Reshaping a nanobody against a plasmid antidote protein

The surface this nanobody covers is a patch of helices and adjoining loop on the plasmid maintenance system antidote protein from Rhodospirillaceae, mixing hydrophobic and charged side chains. All structures and outcomes here are computed, not measured.

Target: MSIPAGKSSVLVHPGRLLRREMEARGLSATALAGALHVSPERIRGIINGKRPITYDTALRLGRYLGTGPELWAGMQRDYNLLAAQLAHGAQIEREVQPAPRDWDLLEPLAE

Starting nanobody: DVQLQASGGGSVQAGGSLRLSCVASQNLSDSWFTGWYRQVPGSQRERVALIVDRYTIYAGSVEGRFTISRDNAKNSIYLQMNNLKPEDSAVYYCRAEFDNDYWGQGTQVTVSS

In silico complex, binder last:
């Protein structure tokens, strides 16, 4: 798996970062959940790596912790993509061939 | 075990800049988190900056002035400190988290007014 320069080669669930932030700030799952107006079970699921950080949660975390939402949403996206690559990447590479390069495409593909 | 060697501290006038470096004895690409902390005598260490992949977190007191970076090819993390203030004076420690936490020995930063 190729990762951009300066990046970790280990799969880091964003819940691991959230747990570290909570420890650094002395926040329990219950206290953070109260501050975010979400259930403690959502927070516990995230920090244990069992639940994703949704965009709603990323917005709440970004505001409360002062990080902005892009850190949390971005880490979750990166985690999901890497996990999918590890789980399915070899099969996809066998089944799907890259399109030929073709710089003479005259029109953008329609969405 | 992982050994971390911090360097780059020194004395500087307020408004000046310093660049801290921390070299690890093992491949930092295998770590989960890396960061910089600082401590003034008599206080607890406080986190200054943390980096994981392309994502960074800064203490509010240093945001906009400090930049953390990591170079896996050199097994190093850096802290670029600009517009230094006397309250930034402290011993700065690098930290790398693998399965265990490892700390550098610290490097003194002294900012005079």
């Amino acid at each position: 798996m190729s990762i951009p320069a300066g990046k970790s080669s280990v799969l880091v669930h964003p819940g691991r970062l959230l747990r570290r932030e909570m420890e650094a700030r002395g926040l329990s799952a219950t206290a953070l959940a109260g501050a975010l107006h979400v259930s403690p079970e959502r927070i516990r699921g995230i920090i244990n790596g069992k639940r994703p950080i949704t965009y709603d949660t990323a917005l709440r975390l970004g505001r409360y912790l002062g990080t902005g939402p892009e850190l949390w949403a971005g880490m979750q996206r990166d985690y999901n993509l890497l996990a999918a690559q590890l789980a399915h990447g070899a099969q996809i590479e066998r089944e799907v061939q890259p399109a030929p390069r073709d710089w003479d495409l005259l029109e953008p593909l329609a969405e | 075990d992982v050994q971390l060697q911090a360097s780059g501290g020194g004395s500087v006038q307020a408004g000046g800049s310093l660049r801290l470096s921390c070299v690890a004895s093992q491949n930092l690409s295998d770590s989960w988190f890396t960061g910089w902390y600082r401590q003034v005598p008599g206080s607890q260490r406080e986190r200054v900056a943390l980096i994981v992949d392309r994502y960074t977190i800064y203490a509010g007191s240093v945001e906009g002035r400090f930049t953390i970076s990591r170079d896996n090819a050199k097994n190093s993390i850096y802290l670029q400190m600009n517009n230094l203030k006397p309250e930034d004076s402290a011993v700065y420690y690098c930290r790398a988290e693998f399965d265990n936490d490892y700390w550098g020995q610290g490097t003194q930063v002294t900012v005079s007014s």

Numbering runs sequentially along each chain, without an antibody scheme. Each design makes one substitution in the parent, the best nanobody so far, which is replaced only when a design improves on it.

Does Y55F give better predicted affinity than the parent has? In CDR2, Y55 lies against target L71, G74, M75 and D78, hydrogen bonding to D78 and the G74 and M75 backbone. No, about equal affinity. Phenylalanine loses those bonds but still covers L71, G74 and M75, suggesting that the ring matters more than the hydroxyl.

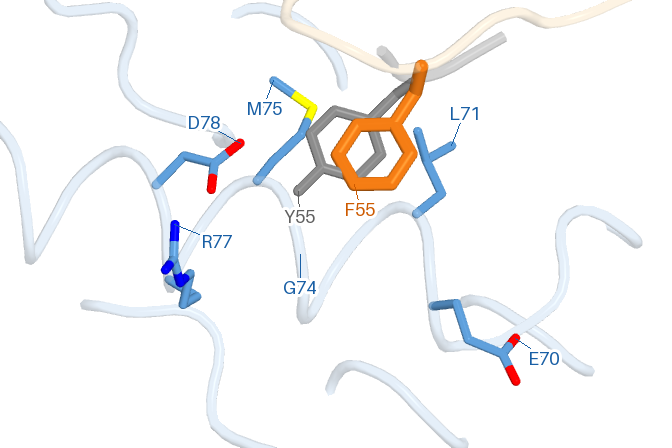
Y55F near target L71, G74, M75 and D78, with the old side chain gray, the new one orange and target residues blue. Dashes in these pictures mark polar contacts in a single prediction; the description keeps to bonds found in a majority of the models.

Is predicted binding up, down or flat with I57H, where the CDR2 isoleucine touches target L17, E21 and L71? Down. The nanobody cannot be placed reliably, perhaps because a polar ring suits the two leucines poorly.

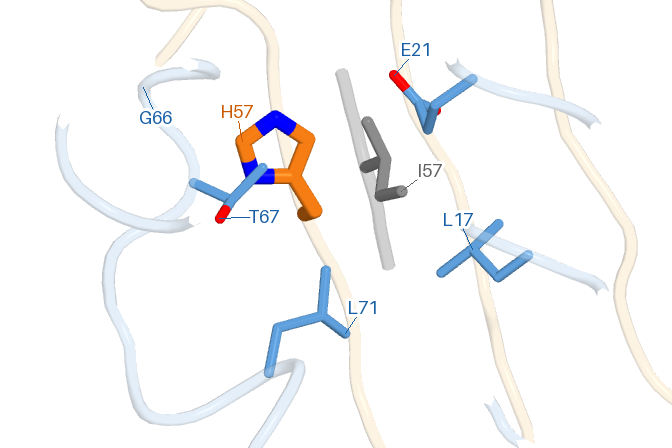
I57H near target L17, E21 and L71.

What is the expected outcome of D30L, which replaces a CDR1 aspartate hydrogen bonded to target S9? Probably unchanged binding. Leucine only grazes target S9 and V10, while nanobody S29 gains a bond to that serine, possibly compensating.

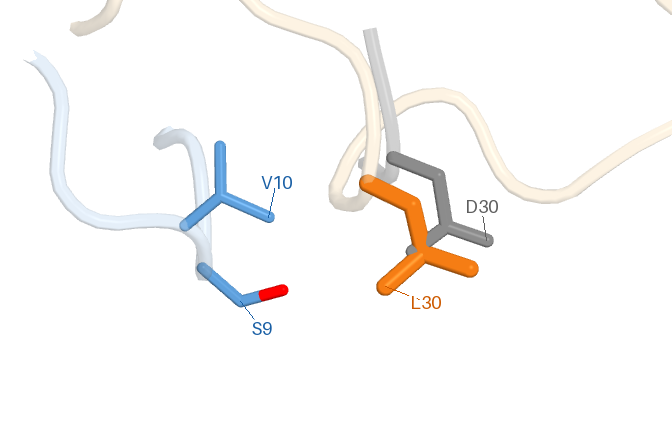
D30L near target S9 and V10.

Does S29T leave predicted binding better or worse, given that S29 in CDR1 forms backbone hydrogen bonds with target S9? Neither. Threonine keeps them and adds one with target S8. Backbone bonding probably depends little on this side chain.

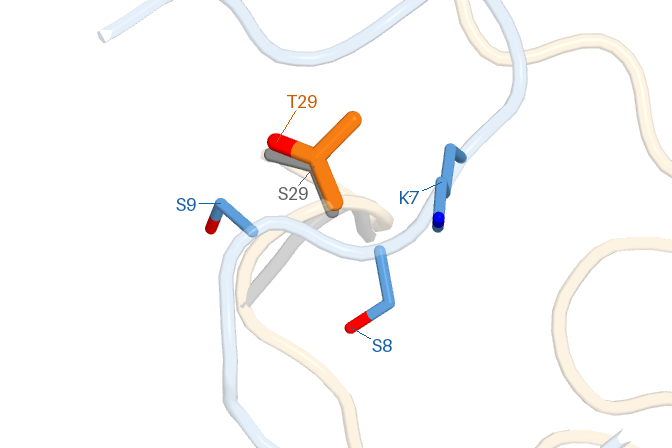
S29T near target K7, S8 and S9.

Does W32A, removing a CDR1 tryptophan that rests against target R16, raise predicted affinity? Yes, and this design becomes the parent. Alanine touches target V10, and nanobody V52 reaches target L17, although D30 loses its bond to target S9. Less bulk may let the hydrophobic surfaces settle together.

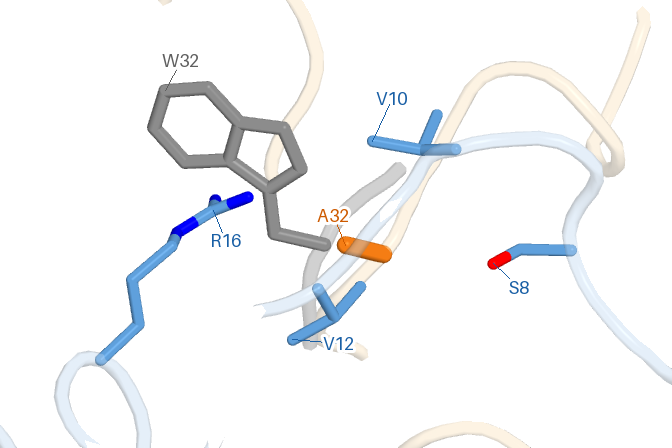
W32A near target V10, V12 and R16.

Which way does predicted binding move with Y55D, replacing the ring that lies along target L71, G74, M75 and D78? Sharply down. No dependable complex emerges. Aspartate probably strips away hydrophobic cover while bringing negative charge toward target D78.

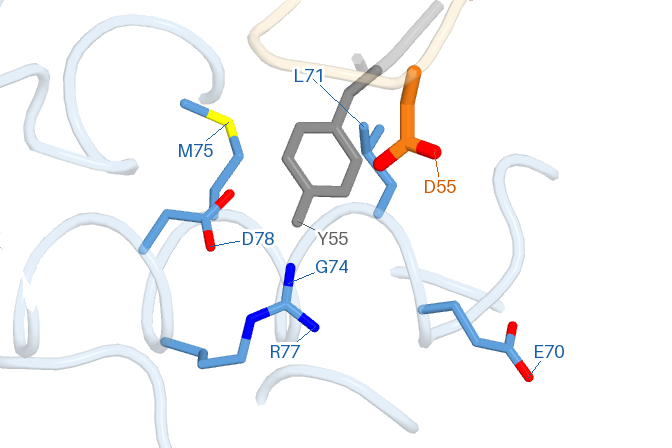
Y55D near target L71, G74, M75 and D78.

What should we expect from D53N, where the CDR2 aspartate touches target K7 and hydrogen bonds to S8? Probably improved binding, so the parent now carries W32A/D53N. Asparagine only brushes target K7, S8, V10 and V12, and some neighboring contacts disappear. The contacts do not explain the gain, though a neutral amide may be easier to bury.

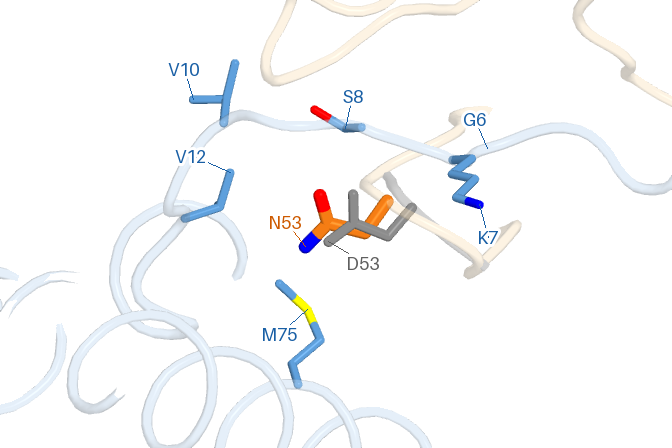
D53N near target K7, S8, V10 and V12.

Is Y55F predicted to bind better or worse than this parent, whose tyrosine covers target L71, G74 and M75 and bonds to the backbone and D78? Neither; binding looks about equal. Phenylalanine keeps the packing without the hydrogen bonds, again suggesting that the hydroxyl is dispensable.

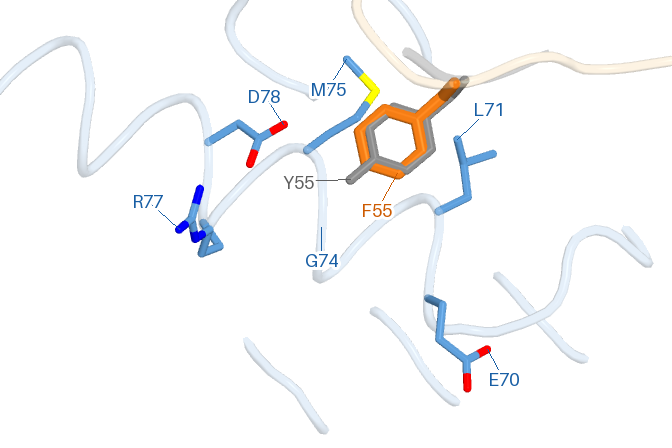
Y55F near target L71, G74, M75 and D78.

Does Y55H, putting a smaller ring at that same site by target L71, G74 and M75, improve predicted affinity? No, poorer affinity. Histidine keeps the hydrogen bonds but loses target L71, and nanobody D101 loses a salt bridge to target R20. Taken with phenylalanine, this suggests that hydrophobic coverage counts for more here than hydrogen bonding.

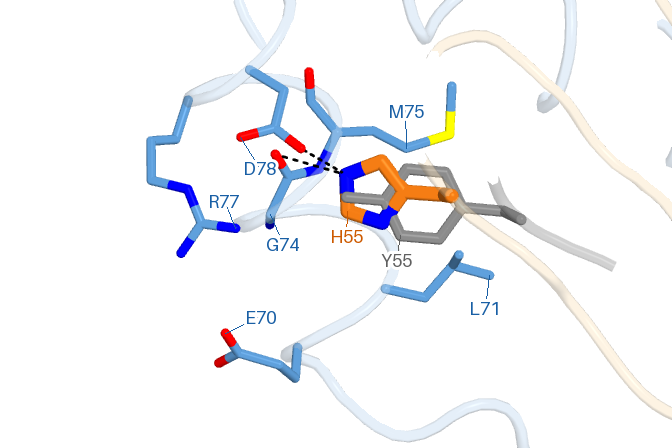
Y55H near target L71, G74, M75 and D78.

Does predicted binding go up, down or stay flat with S31L, at a CDR1 serine making a backbone hydrogen bond with target S8? Down. Leucine loses that bond and merely skims target V10, so its bulk apparently earns little in return.

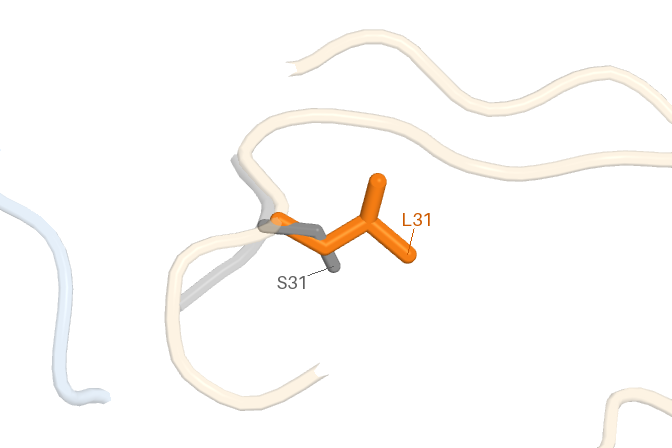
S31L, with no target residue close enough to draw.

What is the expected result of R95Q, replacing a CDR3 arginine close to the like charge of target R20? Probably unchanged binding. Glutamine has only faint contact with R20, and nanobody Y37 gains a hydrogen bond to it. The repulsion seems to cost little.

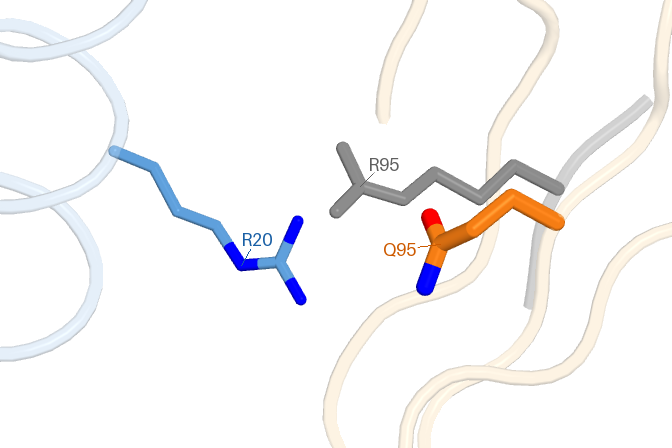
R95Q near target R20.

Does L50S make predicted binding better or worse, when the CDR2 leucine only just reaches target L17? Worse. Serine has no consistent contact with the target. Losing so light a touch hardly explains the drop.

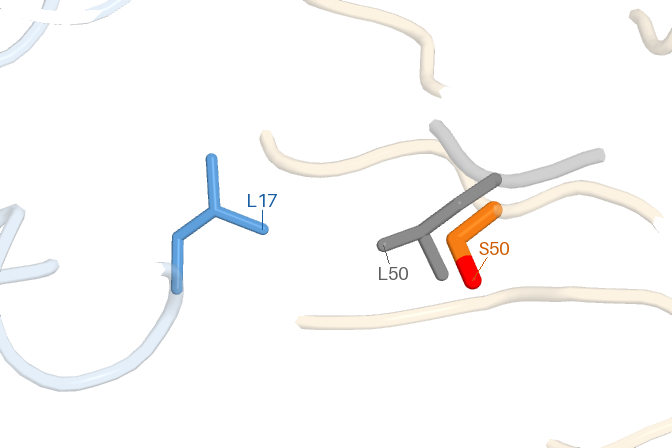
L50S near target L17.

Does F33Y give higher predicted affinity, with the CDR1 phenylalanine nestled against target V12, R16, L17 and R20? No, far poorer affinity. The complex cannot be modelled with confidence. The added hydroxyl may find neither room nor a partner in this pocket.

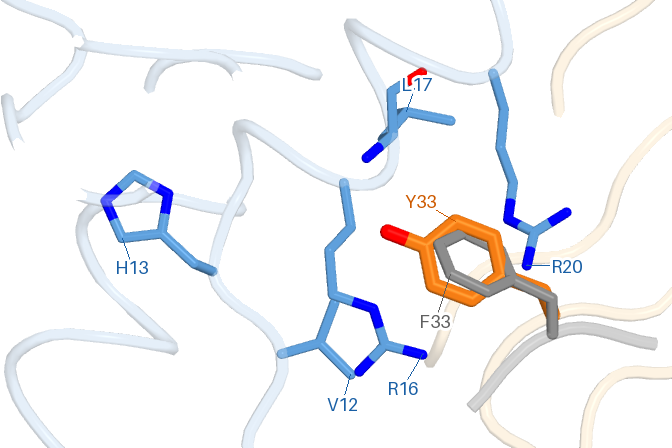
F33Y near target V12, R16, L17 and R20.

Up, down or flat: what is predicted for E97W, which replaces a CDR3 glutamate forming salt bridges with target R16 and R20? Steeply down. Tryptophan leans against R20, but the bridges vanish and the nanobody shifts, with F33 and D101 both losing contact with that arginine. Charge pairing probably helps hold the binder in position.

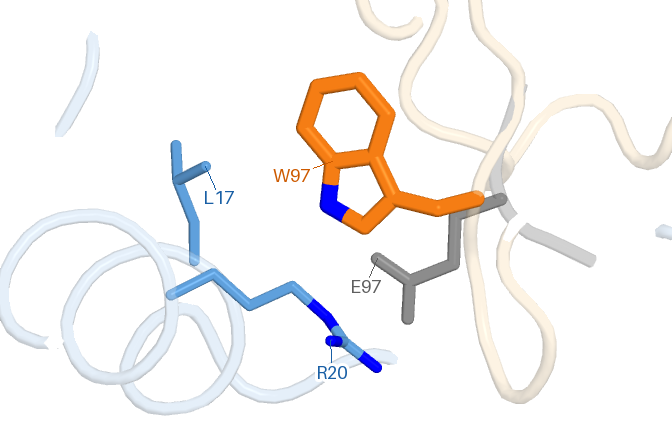
E97W near target L17 and R20, with the old binder laid onto the new pose.

What outcome is expected from L50T, another replacement for the leucine that grazes target L17? Probably improved binding, and the parent becomes W32A/L50T/D53N. Like serine, threonine makes no lasting target contact. Nanobody R47 gains contact with target A24 and Y55 with D78, while I57 leaves target L17 and L71. These changes do not clearly explain the gain; the branched side chain may support CDR2 in a way that leucine and serine do not.

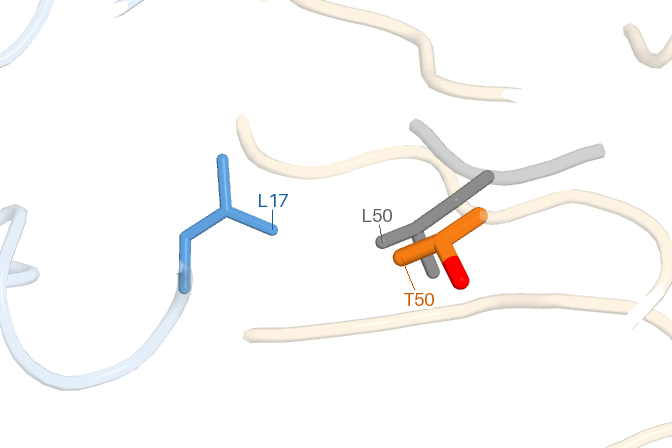
L50T near target L17.

Is predicted binding better or worse with S31N, now that this serine only lightly contacts target V10? Much worse. Asparagine bonds to the V10 backbone and touches V12, but the nanobody shifts: V52 leaves target V12 and L17, and N53 loses its own bond to the V10 backbone. As with leucine, a larger residue here appears to cost more than it adds.

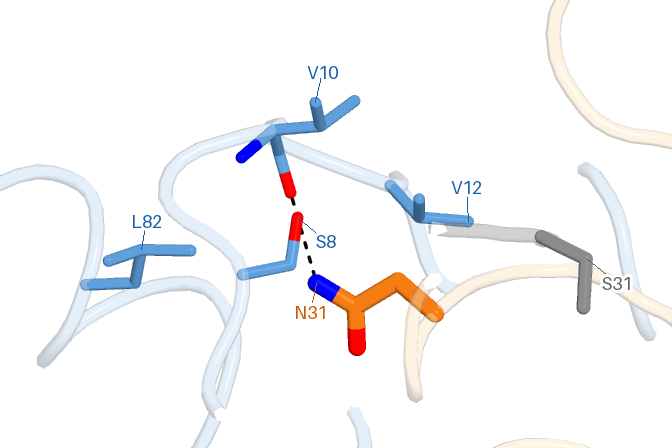
S31N near target S8, V10 and V12, with the old binder laid onto the new pose.

Does Y55D improve predicted affinity in this parent, where tyrosine again spans target L71, G74, M75 and D78? No, far poorer affinity. The nanobody shifts, and aspartate touches M75 and D78 but neither L71 nor G74. Lost packing and repulsion from D78 are the likely causes.

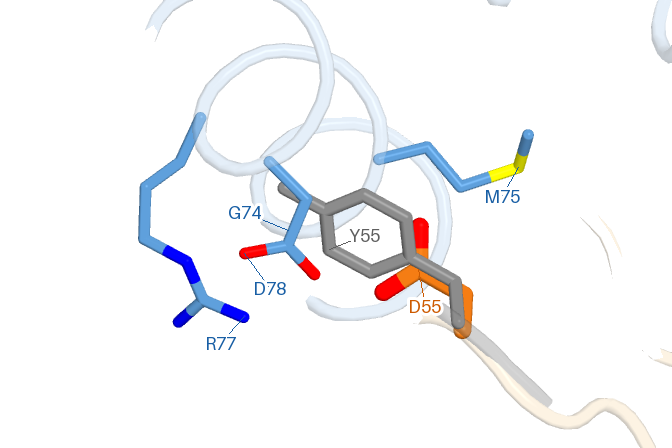
Y55D near target G74, M75 and D78, with the old binder laid onto the new pose.

Is predicted binding up, down or flat with A32S, where alanine brushes target V10, V12 and R16? Flat. Serine adds a hydrogen bond to R16 without evident benefit, suggesting that either small side chain fits.

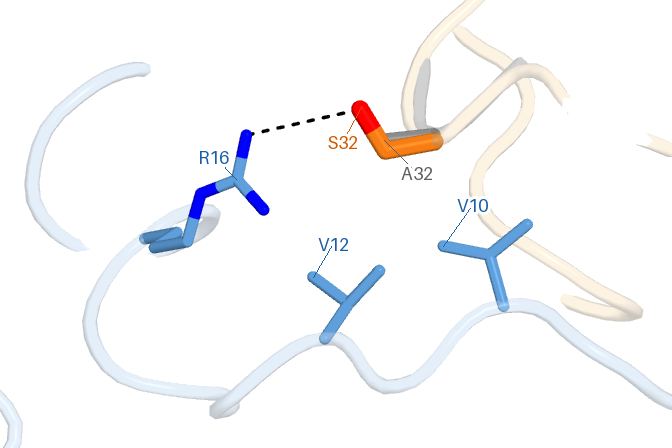
A32S near target V10, V12 and R16.

What is expected of V52T, replacing a CDR2 valine tucked against target V12, L17 and M75? Probably greatly diminished binding. Threonine holds no stable target contact, and nanobody N53 and Y55 lose their bonds to the target backbone. The shapes are similar, so the likely problem is a hydroxyl in a hydrophobic site.

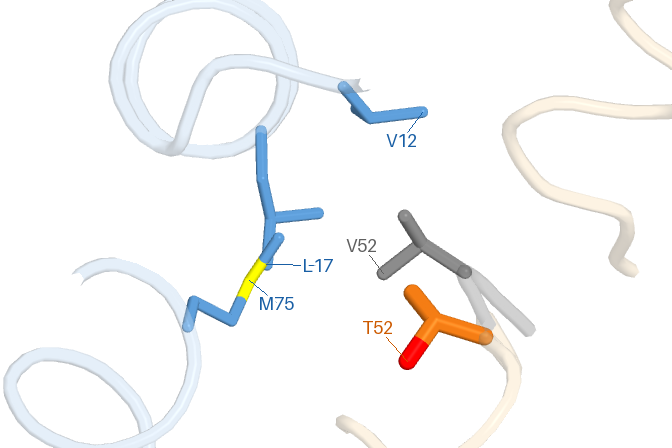
V52T near target V12, L17 and M75.

The best design overall is W32A/L50T/D53N. It is predicted to bind far better than the starting nanobody, with moderate confidence in the modelled interface.

Final nanobody: DVQLQASGGGSVQAGGSLRLSCVASQNLSDSAFTGWYRQVPGSQRERVATIVNRYTIYAGSVEGRFTISRDNAKNSIYLQMNNLKPEDSAVYYCRAEFDNDYWGQGTQVTVSS

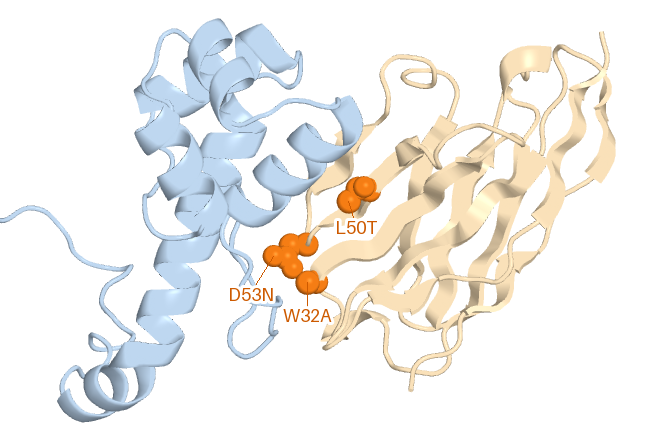
The final complex, with the target pale blue, the binder pale orange and the side chains that differ from the start as orange spheres.

Against this target, the predictions favor a hydrophobic center: nanobody F33 against target V12, R16, L17 and R20, V52 against V12, L17 and M75, and tyrosine or phenylalanine at binder position 55 over L71, G74 and M75. They also favor keeping nanobody E97 paired with target R16 and R20. Around this center, they prefer serine at binder position 31, a small residue at 32, threonine at 50, asparagine at 53 and isoleucine over histidine at 57, while 29, 30 and 95 tolerate the substitutions tried.

The predictions argue against hydroxyls at binder positions 33 and 52, histidine or aspartate at 55, extra bulk at 31 and 32, and trading the charge at 97 for a large ring. An added hydrogen bond is not expected to make up for disturbing the central packing.